Mutations at the interface of an antibody and a BcepMu gp16 family protein

The surface covered by this antibody Fv was a patch of helix and loop, rich in arginine, on a phage-associated protein of the BcepMu gp16 family from Gammaproteobacteria. All structures and effects on binding described here came from computational prediction, and none was measured at the bench.

The target sequence: MNKRQIQARLIERGSNFRQFALGAGYEPRTVTQAVSRWAGKKELPRGRLTYKILRDLSVAIGGEVTPGILGNVE

The starting antibody: VH: EVQLVQSGAEVKKPGESLKISCKGSGYTFTNYDIGWVRQMPGKGLEWMGIIYISTSVTRYSPSFQGQVTISADKSITTAYLQWSSLKASDTAMYYCAREPFRGETDGADLWGQGTLVTVSS VL: DIVMTQTPLSSPVTLGQPASISCRSSQSLVTLDGKNMLSWLQQRPGQPPRLLIYEASNRFSGVPDRFSGSGAGTDFTLKISRVEAEDVGVYYCMQNVEITDTFGGGTKVEIK

Predicted complex (target, then binder):
């Protein structure tokens, strides 16, 4: 999923990257940097903080930012 | 009250299977991940792998990939480390440790008491 | 993988004297949020490891203030200002940047 698609899904849910970040306990700039680096990638991040951000974001938008980040349960 | 309790010591022969457990209690299990650490006799700590409890995704350190299986059962707040065929070189102390999944204290802030596995003919 | 290198391997110390342990990483341990994700663990003889220091310099709950962590980037130090008999054990640094952690080789602190 690319950055524009992610942003559109947040807007549909009455949110944005900053509001998502603050609600999940992340710095907004850290979230936008993680999204800019990983949106559209086909692999999982190796960095722990990046993995947490993208997983939480994927839950919030109802779709995987990167394939496999939500696993097969919950 | 907040603790990780591991299963008891095991004495095994080469070629036998084994599954050891690590039960978390006193905290929200899905807010943390569980890692496994090997310590061979007289040696340092080696990170074996981790399970992300909330997603069931596992990651292994390269030297342990294909050697063990890490799993969890959320309904009983328990993580597992499993061998299909033990070797004498698997003789070691095995620890489980939790790591925060979200922006809490980083690093392994809670450790199990350890499970001694002895494999000898 | 991030390689963690500890020195010295062994640190025999007179009671009441300071000890200093070095940890170097093959890559920067600074994460996207600007934190240095380096932990120090203590393992007393016959015990599981316990967390002493997180985020390079923060003492974990219940850890005496004679333990202090410092450093940034790739170079980190654990200091014990006055070594006590209960401080005997092996000390490990650990990186918390990547999904799979890695440990330093350990430093044995003992009373001479």
């Amino acid at each position: 999923m690319n950055k524009r698609q992610i942003q559109a899904r947040l807007i549909e849910r009455g949110s944005n990257f900053r509001q998502f970040a603050l609600g999940a306990g992340y710095e907004p700039r850290t979230v936008t940097q993680a999204v800019s680096r990983w949106a559209g990638k086909k692999e999982l991040p190796r960095g722990r903080l990046t993995y947490k951000i993208l997983r939480d974001l994927s839950v919030a938008i109802g779709g995987e930012v990167t394939p496999g980040i939500l696993g097969n349960v919950e | 009250e907040v603790q990780l309790v591991q299963s008891g010591a095991e004495v095994k022969k080469p070629g036998e299977s084994l599954k050891i457990s690590c039960k978390g209690s006193g905290y929200t299990f899905t807010n943390y991940d569980i890692g496994w650490v090997r310590q061979m006799p007289g040696k340092g700590l080696e990170w074996m792998g981790i399970i992300y409890i909330s997603t069931s995704v596992t990651r292994y350190s390269p030297s342990f990939q294909g050697q063990v299986t890490i799993s969890a059962d959320k309904s009983i707040t328990t993580a597992y480390l499993q061998w299909s065929s033990l070797k004498a070189s698997d003789t070691a102390m095995y620890y489980c440790a939790r790591e925060p999944f979200r922006g809490e204290t980083d690093g392994a802030d809670l450790w199990g008491q350890g499970t001694l596995v002895t494999v000898s003919s | 993988d991030i390689v963690m290198t500890q020195t010295p391997l062994s640190s025999p110390v007179t009671l009441g004297q300071p000890a200093s342990i070095s940890c170097r990483s093959s890559q920067s341990l600074v994460t996207l949020d600007g934190k240095n994700m380096l932990s120090w663990l203590q393992q007393r003889p016959g015990q599981p490891p316990r967390l002493l220091i997180y985020e390079a310099s923060n003492r974990f709950s219940g850890v005496p203030d004679r333990f202090s962590g410092s450093g940034a980037g790739t170079d980190f130090t654990l200091k014990i200002s006055r070594v006590e008999a209960e401080d005997v054990g092996v000390y490990y640094c650990m990186q918390n940047v990547e999904i799979t952690d890695t440990f330093g080789g350990g430093t044995k602190v003992e009373i001479k």

Residues were numbered consecutively along each chain, not by an antibody convention. Those marked heavy or light belonged to the antibody.

At the start, light CDR-L3 paired its backbone with target Arg46 and Arg48, and acidic antibody residues formed salt bridges to both. Heavy CDR-H3 reached target Lys52, Arg55 and Asp56, heavy CDR-H2 covered the area around target Tyr51, and light CDR-L1 rested on target Thr30 and Leu49. Each new design was made from the best design so far and compared with it.

The first design had tyrosine in place of light Asp33 and was about level with the start by the score. The aspartate had rested on target Leu49; the tyrosine also reached target Thr30 and Gln33 and hydrogen bonded to Thr50. Losses elsewhere, including the salt bridge from light Asp1 to target Arg46, may have offset these gains. The mutation was not kept.

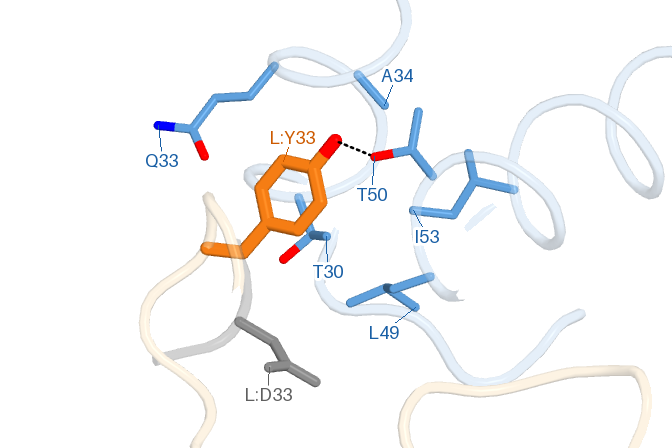
Tyrosine in place of light Asp33 near target Thr30, Gln33, Leu49 and Thr50, with the old side chain gray, the new one orange and the target blue. In every panel, a dashed line is a polar contact in that particular model; the description keeps to bonds found in a majority of the models.

Serine in place of heavy Thr55 left expected binding essentially unchanged. Threonine had lain against target Arg55 and Leu70, whereas serine, a methyl group smaller, only grazed Arg55. That packing apparently counted for little, and the starting design remained the best so far.

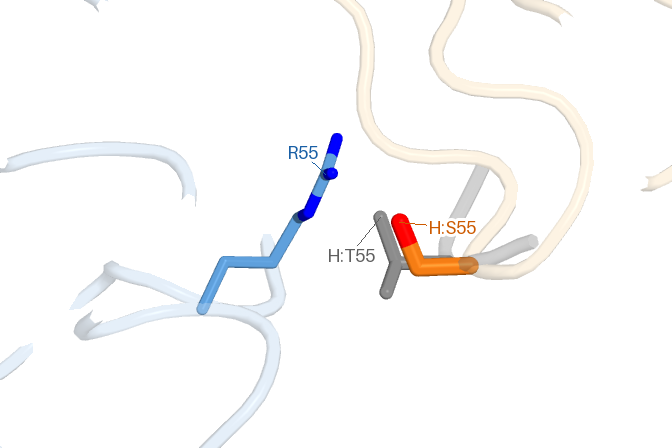
Serine in place of heavy Thr55 beside target Arg55, with the old antibody superimposed on the new pose.

With asparagine in place of light Thr31, the antibody was expected to be a far stronger binder. Both side chains merely brushed target Leu49. Elsewhere, light Asn96 gained a backbone hydrogen bond to target Arg48, and light Asp1 lost its salt bridge to target Arg46. These small shifts did not explain so large an effect. This became the best design so far.

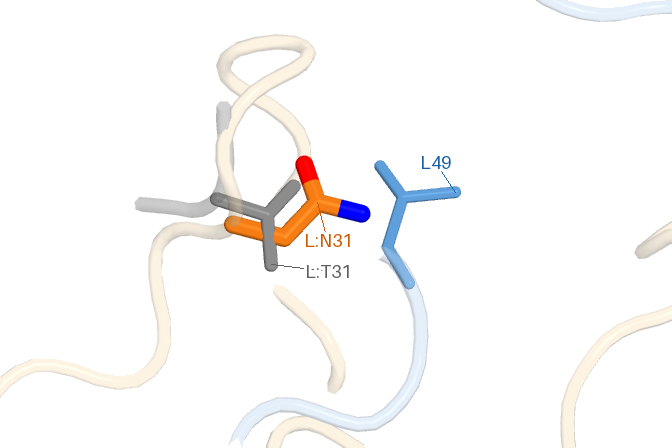
Asparagine in place of light Thr31 beside target Leu49.

Arginine in place of heavy Tyr52 was far inferior by the score. The tyrosine had packed against target Tyr51. The arginine instead lay against target Arg55 and formed a salt bridge with Asp56, but its positive charge sat close to those of Lys52 and Arg55. Repulsion, together with lost packing here and nearby, probably outweighed the new bridge, and tyrosine stayed.

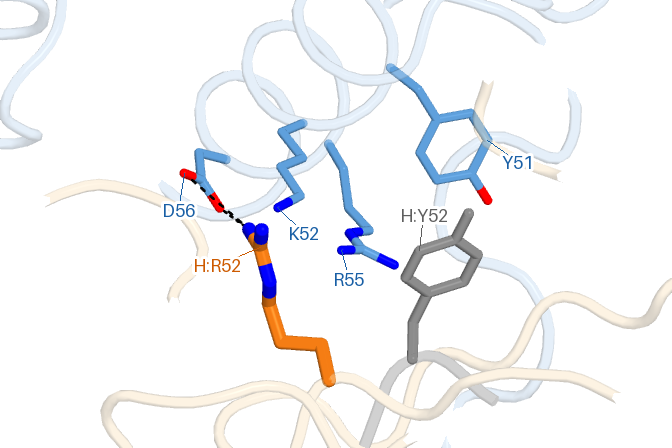
Arginine in place of heavy Tyr52 among target Tyr51, Lys52, Arg55 and Asp56.

The next design combined tryptophan in place of light Asp33 with tyrosine in place of light Glu98, and it was expected to be a much weaker binder. Tryptophan preserved the contacts that the aspartate now made with target Thr30 and Leu49. Tyrosine leaned on target Arg46 but could not reproduce the glutamate's salt bridge, and heavy Arg102 lost its own bridge to target Asp56. The missing charge pairs were a plausible cause, although neither mutation was tested alone. Both were dropped.

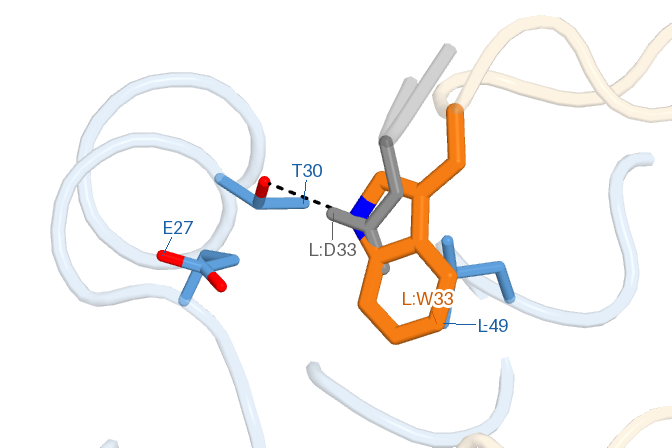
Tryptophan in place of light Asp33 near target Glu27, Thr30 and Leu49.

Threonine in place of heavy Ile50, together with proline in place of light Thr100, gave a design superior by the score. Heavy position 50 stayed at the fringe of target Arg48, while the proline lightly touched target Arg46 where threonine had made no consistent contact. Heavy Arg59 gained a hydrogen bond to the backbone of target Pro45 and packing with Tyr51, though light CDR-L3 lost some contacts. Proline may have steadied its loop, but the credit could not be divided. Both mutations were carried forward.

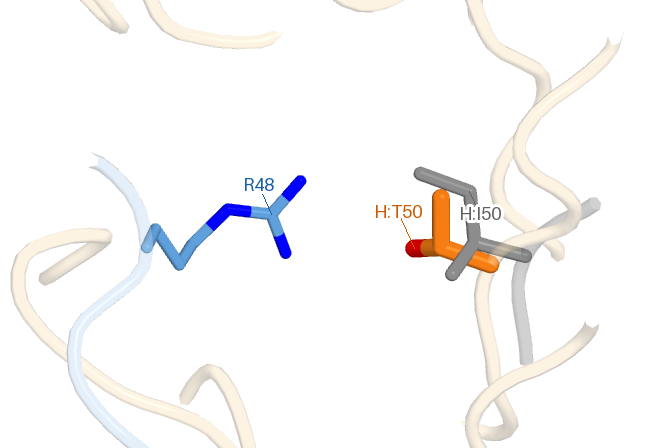
Threonine in place of heavy Ile50 beside target Arg48.

Tryptophan in place of heavy Arg102 was expected to make a weaker binder. Arginine had formed a salt bridge with target Asp56, hydrogen bonded to the backbone of Ala24, and lain against Ala24 and Tyr26. Tryptophan retained only the packing with target Ala24, suggesting that ring surface was a poor substitute for polar bonds here. Arginine was retained.

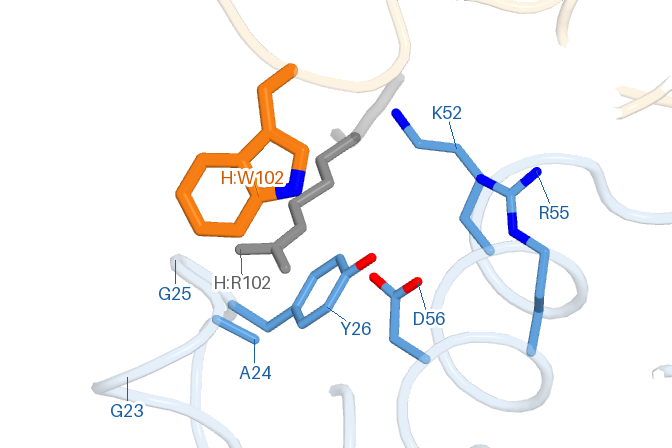
Tryptophan in place of heavy Arg102 near target Ala24, Tyr26 and Asp56.

Aspartate in place of light Asn96 made no clear difference by the score and was set aside. Like the asparagine, it only skimmed target Arg48, so the added negative charge produced no salt bridge.

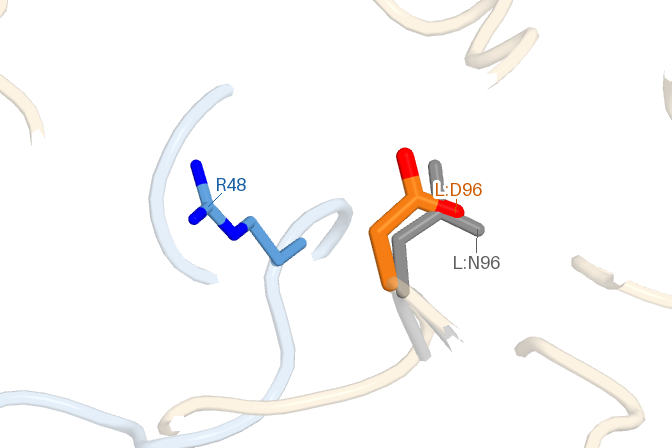
Aspartate in place of light Asn96 beside target Arg48.

A design with phenylalanine in place of both heavy Arg102 and light Asn31 was far inferior by the score. The complex could not be modelled reliably, so no new contacts could be read. Phenylalanine could not have supplied the arginine's salt bridge to target Asp56, but light position 31 had also proved sensitive, and either mutation might have been responsible. Neither was kept.

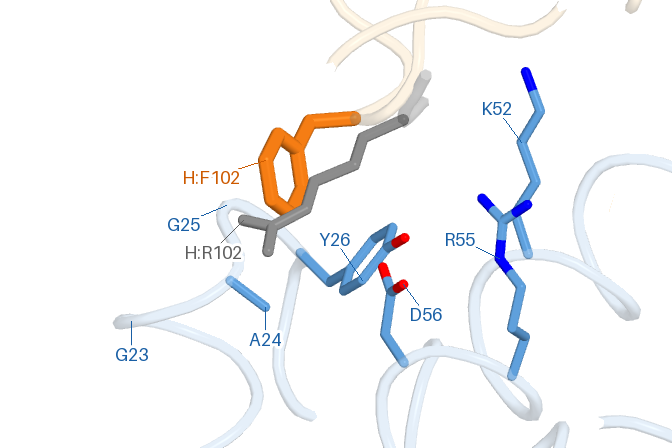
Phenylalanine in place of heavy Arg102, drawn with target Ala24, Tyr26 and Asp56.

With leucine in place of heavy Arg59, a weaker binder was expected. Leucine still met target Tyr51 but lost the packing with Leu44 and the hydrogen bond to the backbone of Pro45. The site seemed to use both the reach and the polar tip of arginine, which stayed.

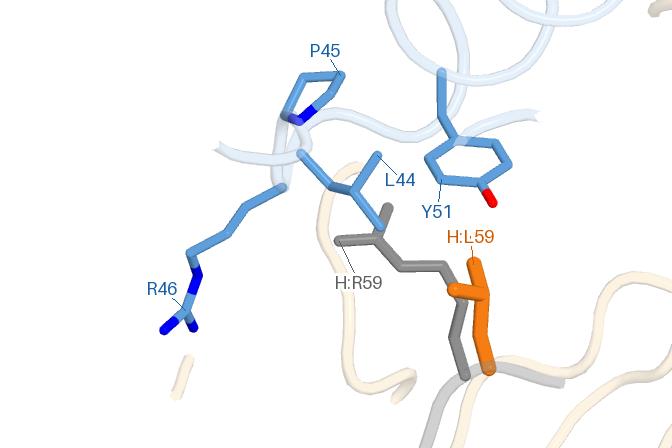
Leucine in place of heavy Arg59 near target Leu44, Pro45 and Tyr51.

Glutamate in place of heavy Thr50 roughly tied with the best design so far by the score. Where threonine had hardly reached target Arg48, glutamate formed a salt bridge, but heavy Glu99 lost its bridge to the same arginine, and packing around heavy CDR-H2 shifted. One acid appeared simply to have displaced another. Threonine remained.

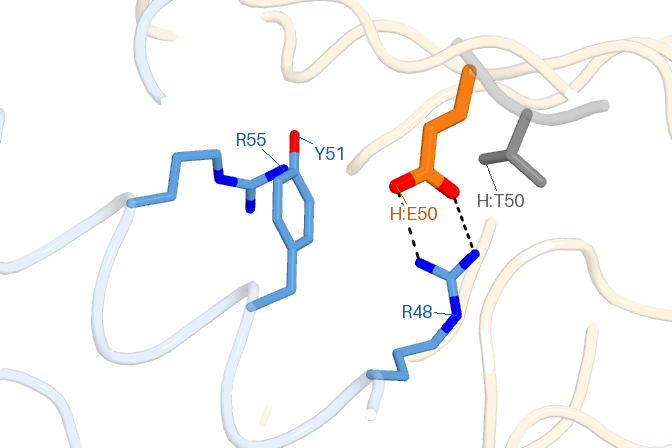
Glutamate in place of heavy Thr50 near target Arg48, Tyr51 and Arg55.

Serine in place of heavy Arg102, paired with leucine in place of light Asn96, was expected to bind about as well as the best design so far. Serine replaced the salt bridge to target Asp56 with a hydrogen bond. Leucine settled against target Arg48, while light Ile99 lost its packing there. Either a small polar partner sufficed for target Asp56 or the leucine masked a loss. The pair was not adopted.

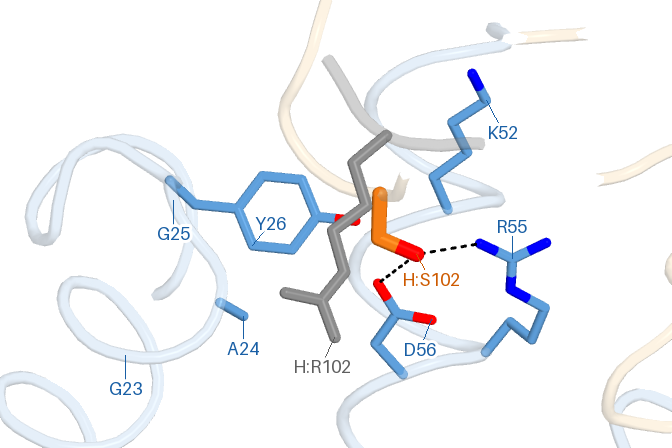
Serine in place of heavy Arg102 near target Ala24, Tyr26 and Asp56.

Tyrosine in place of light Val97 was neither clearly superior nor inferior by the score. The main-chain hydrogen bond with target Arg48, which needed no particular side chain, survived. Heavy Asp106 gained a salt bridge to target Lys52 as other heavy CDR-H3 contacts fell away, perhaps an even trade. Valine was kept.

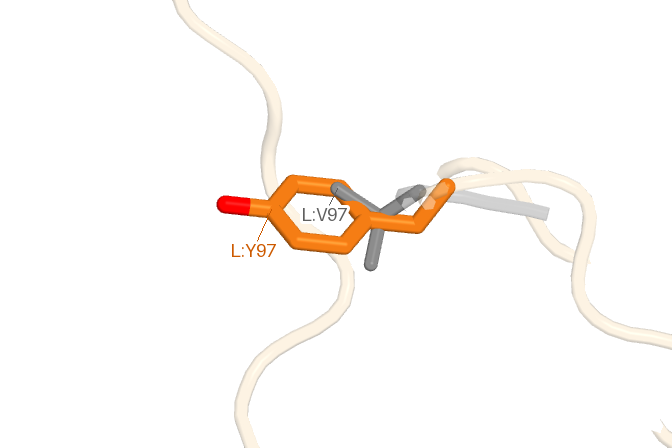
Tyrosine in place of light Val97, with no target residue near enough to draw.

Tryptophan in place of the same light Val97 was expected to give a far weaker binder. It too held the main-chain bond, and it added packing against target Gly47. However, heavy Arg59 lost its hold on target Leu44 and Pro45, and heavy Phe101 its backbone bond to target Arg55. Since tyrosine had been tolerated, the larger double ring may have shifted how the antibody sat. The mutation was discarded.

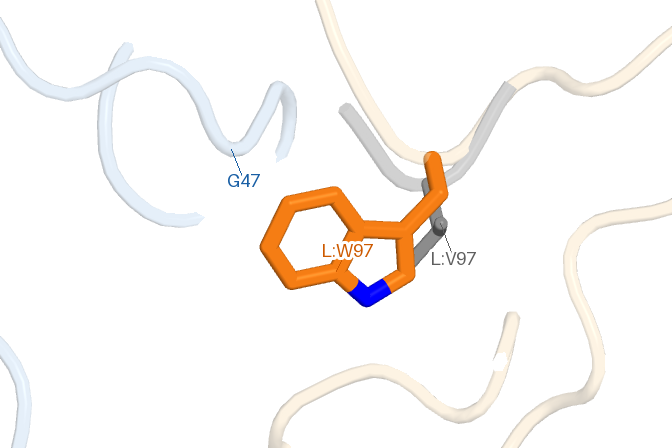
Tryptophan in place of light Val97 beside target Gly47.

Serine in place of heavy Phe101 was superior by the score. Phenylalanine had rested against target Arg55 and made a backbone hydrogen bond to it. Serine kept that bond and added one through its hydroxyl group, which plausibly suited the charged arginine better than a ring did. Although heavy Arg102 lost its bond to target Ala24 and its packing with Tyr26, this became the best design so far.

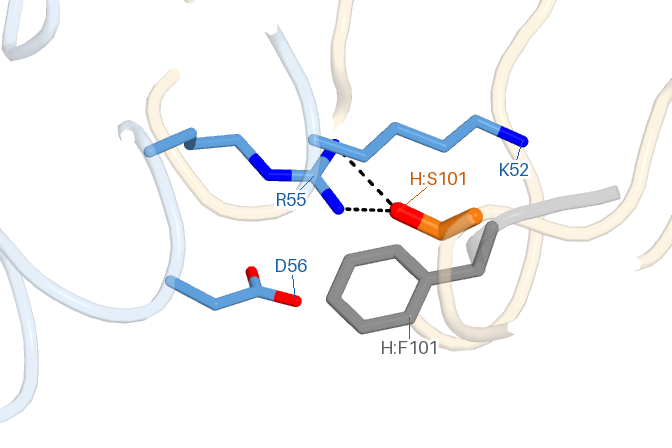
Serine in place of heavy Phe101 near target Lys52, Arg55 and Asp56.

The design with tryptophan in place of light Ile99 was expected to be a weaker binder. The backbone bonds to target Arg46 persisted, but the isoleucine's packing against target Arg46 and Arg48 disappeared. A compact branched side chain probably fitted these arginines better than a broad ring, and isoleucine stayed.

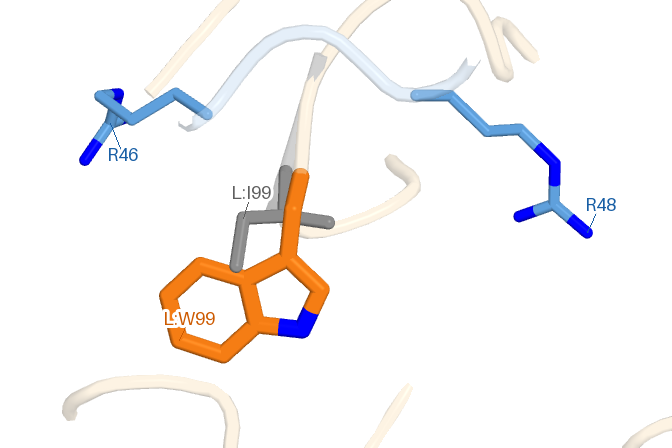
Tryptophan in place of light Ile99 near target Arg46 and Arg48.

The best design overall therefore carried light Asn31, light Pro100, heavy Thr50 and heavy Ser101. It was expected to be a far stronger binder than the start, and its interface was predicted with confidence.

Its sequence: VH: EVQLVQSGAEVKKPGESLKISCKGSGYTFTNYDIGWVRQMPGKGLEWMGTIYISTSVTRYSPSFQGQVTISADKSITTAYLQWSSLKASDTAMYYCAREPSRGETDGADLWGQGTLVTVSS VL: DIVMTQTPLSSPVTLGQPASISCRSSQSLVNLDGKNMLSWLQQRPGQPPRLLIYEASNRFSGVPDRFSGSGAGTDFTLKISRVEAEDVGVYYCMQNVEIPDTFGGGTKVEIK

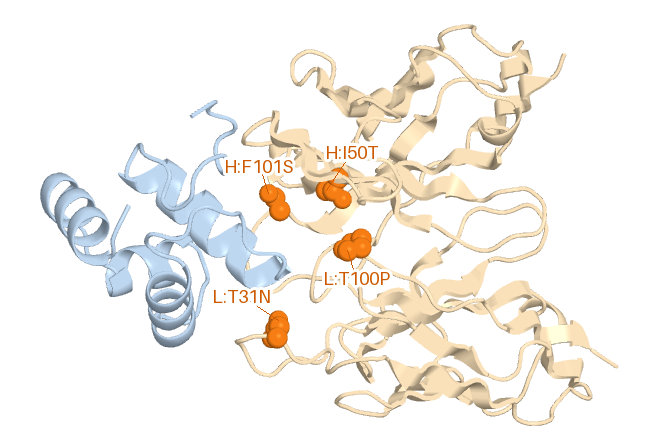
The whole final complex, with the target pale blue, the antibody pale orange and the side chains that differ from the start as orange spheres.

Taken together, the predictions favored acidic and polar partners for the target's arginines. Light Asp1 and Glu98 met target Arg46, heavy Glu99 and light Asp101 met target Arg48, and heavy Asp33 and Ser101 met target Arg55. Light Val97 and Ile99 supplied backbone pairing, with the isoleucine adding close packing. The models also favored tyrosine at heavy 52 against target Tyr51, a long hydrogen bond donor at heavy 59, and a polar partner for target Asp56 at heavy 102. Asparagine at light 31 was preferred for no evident structural reason, and heavy Thr50 and light Pro100 were supported only as a pair.

The predictions argued against positive charge at heavy 52, close to target Lys52 and Arg55, against tryptophan at light 97 or 99, and against designs that exchanged salt-bridging side chains for aromatic rings. A new contact, they suggested, had to be weighed against whatever it displaced.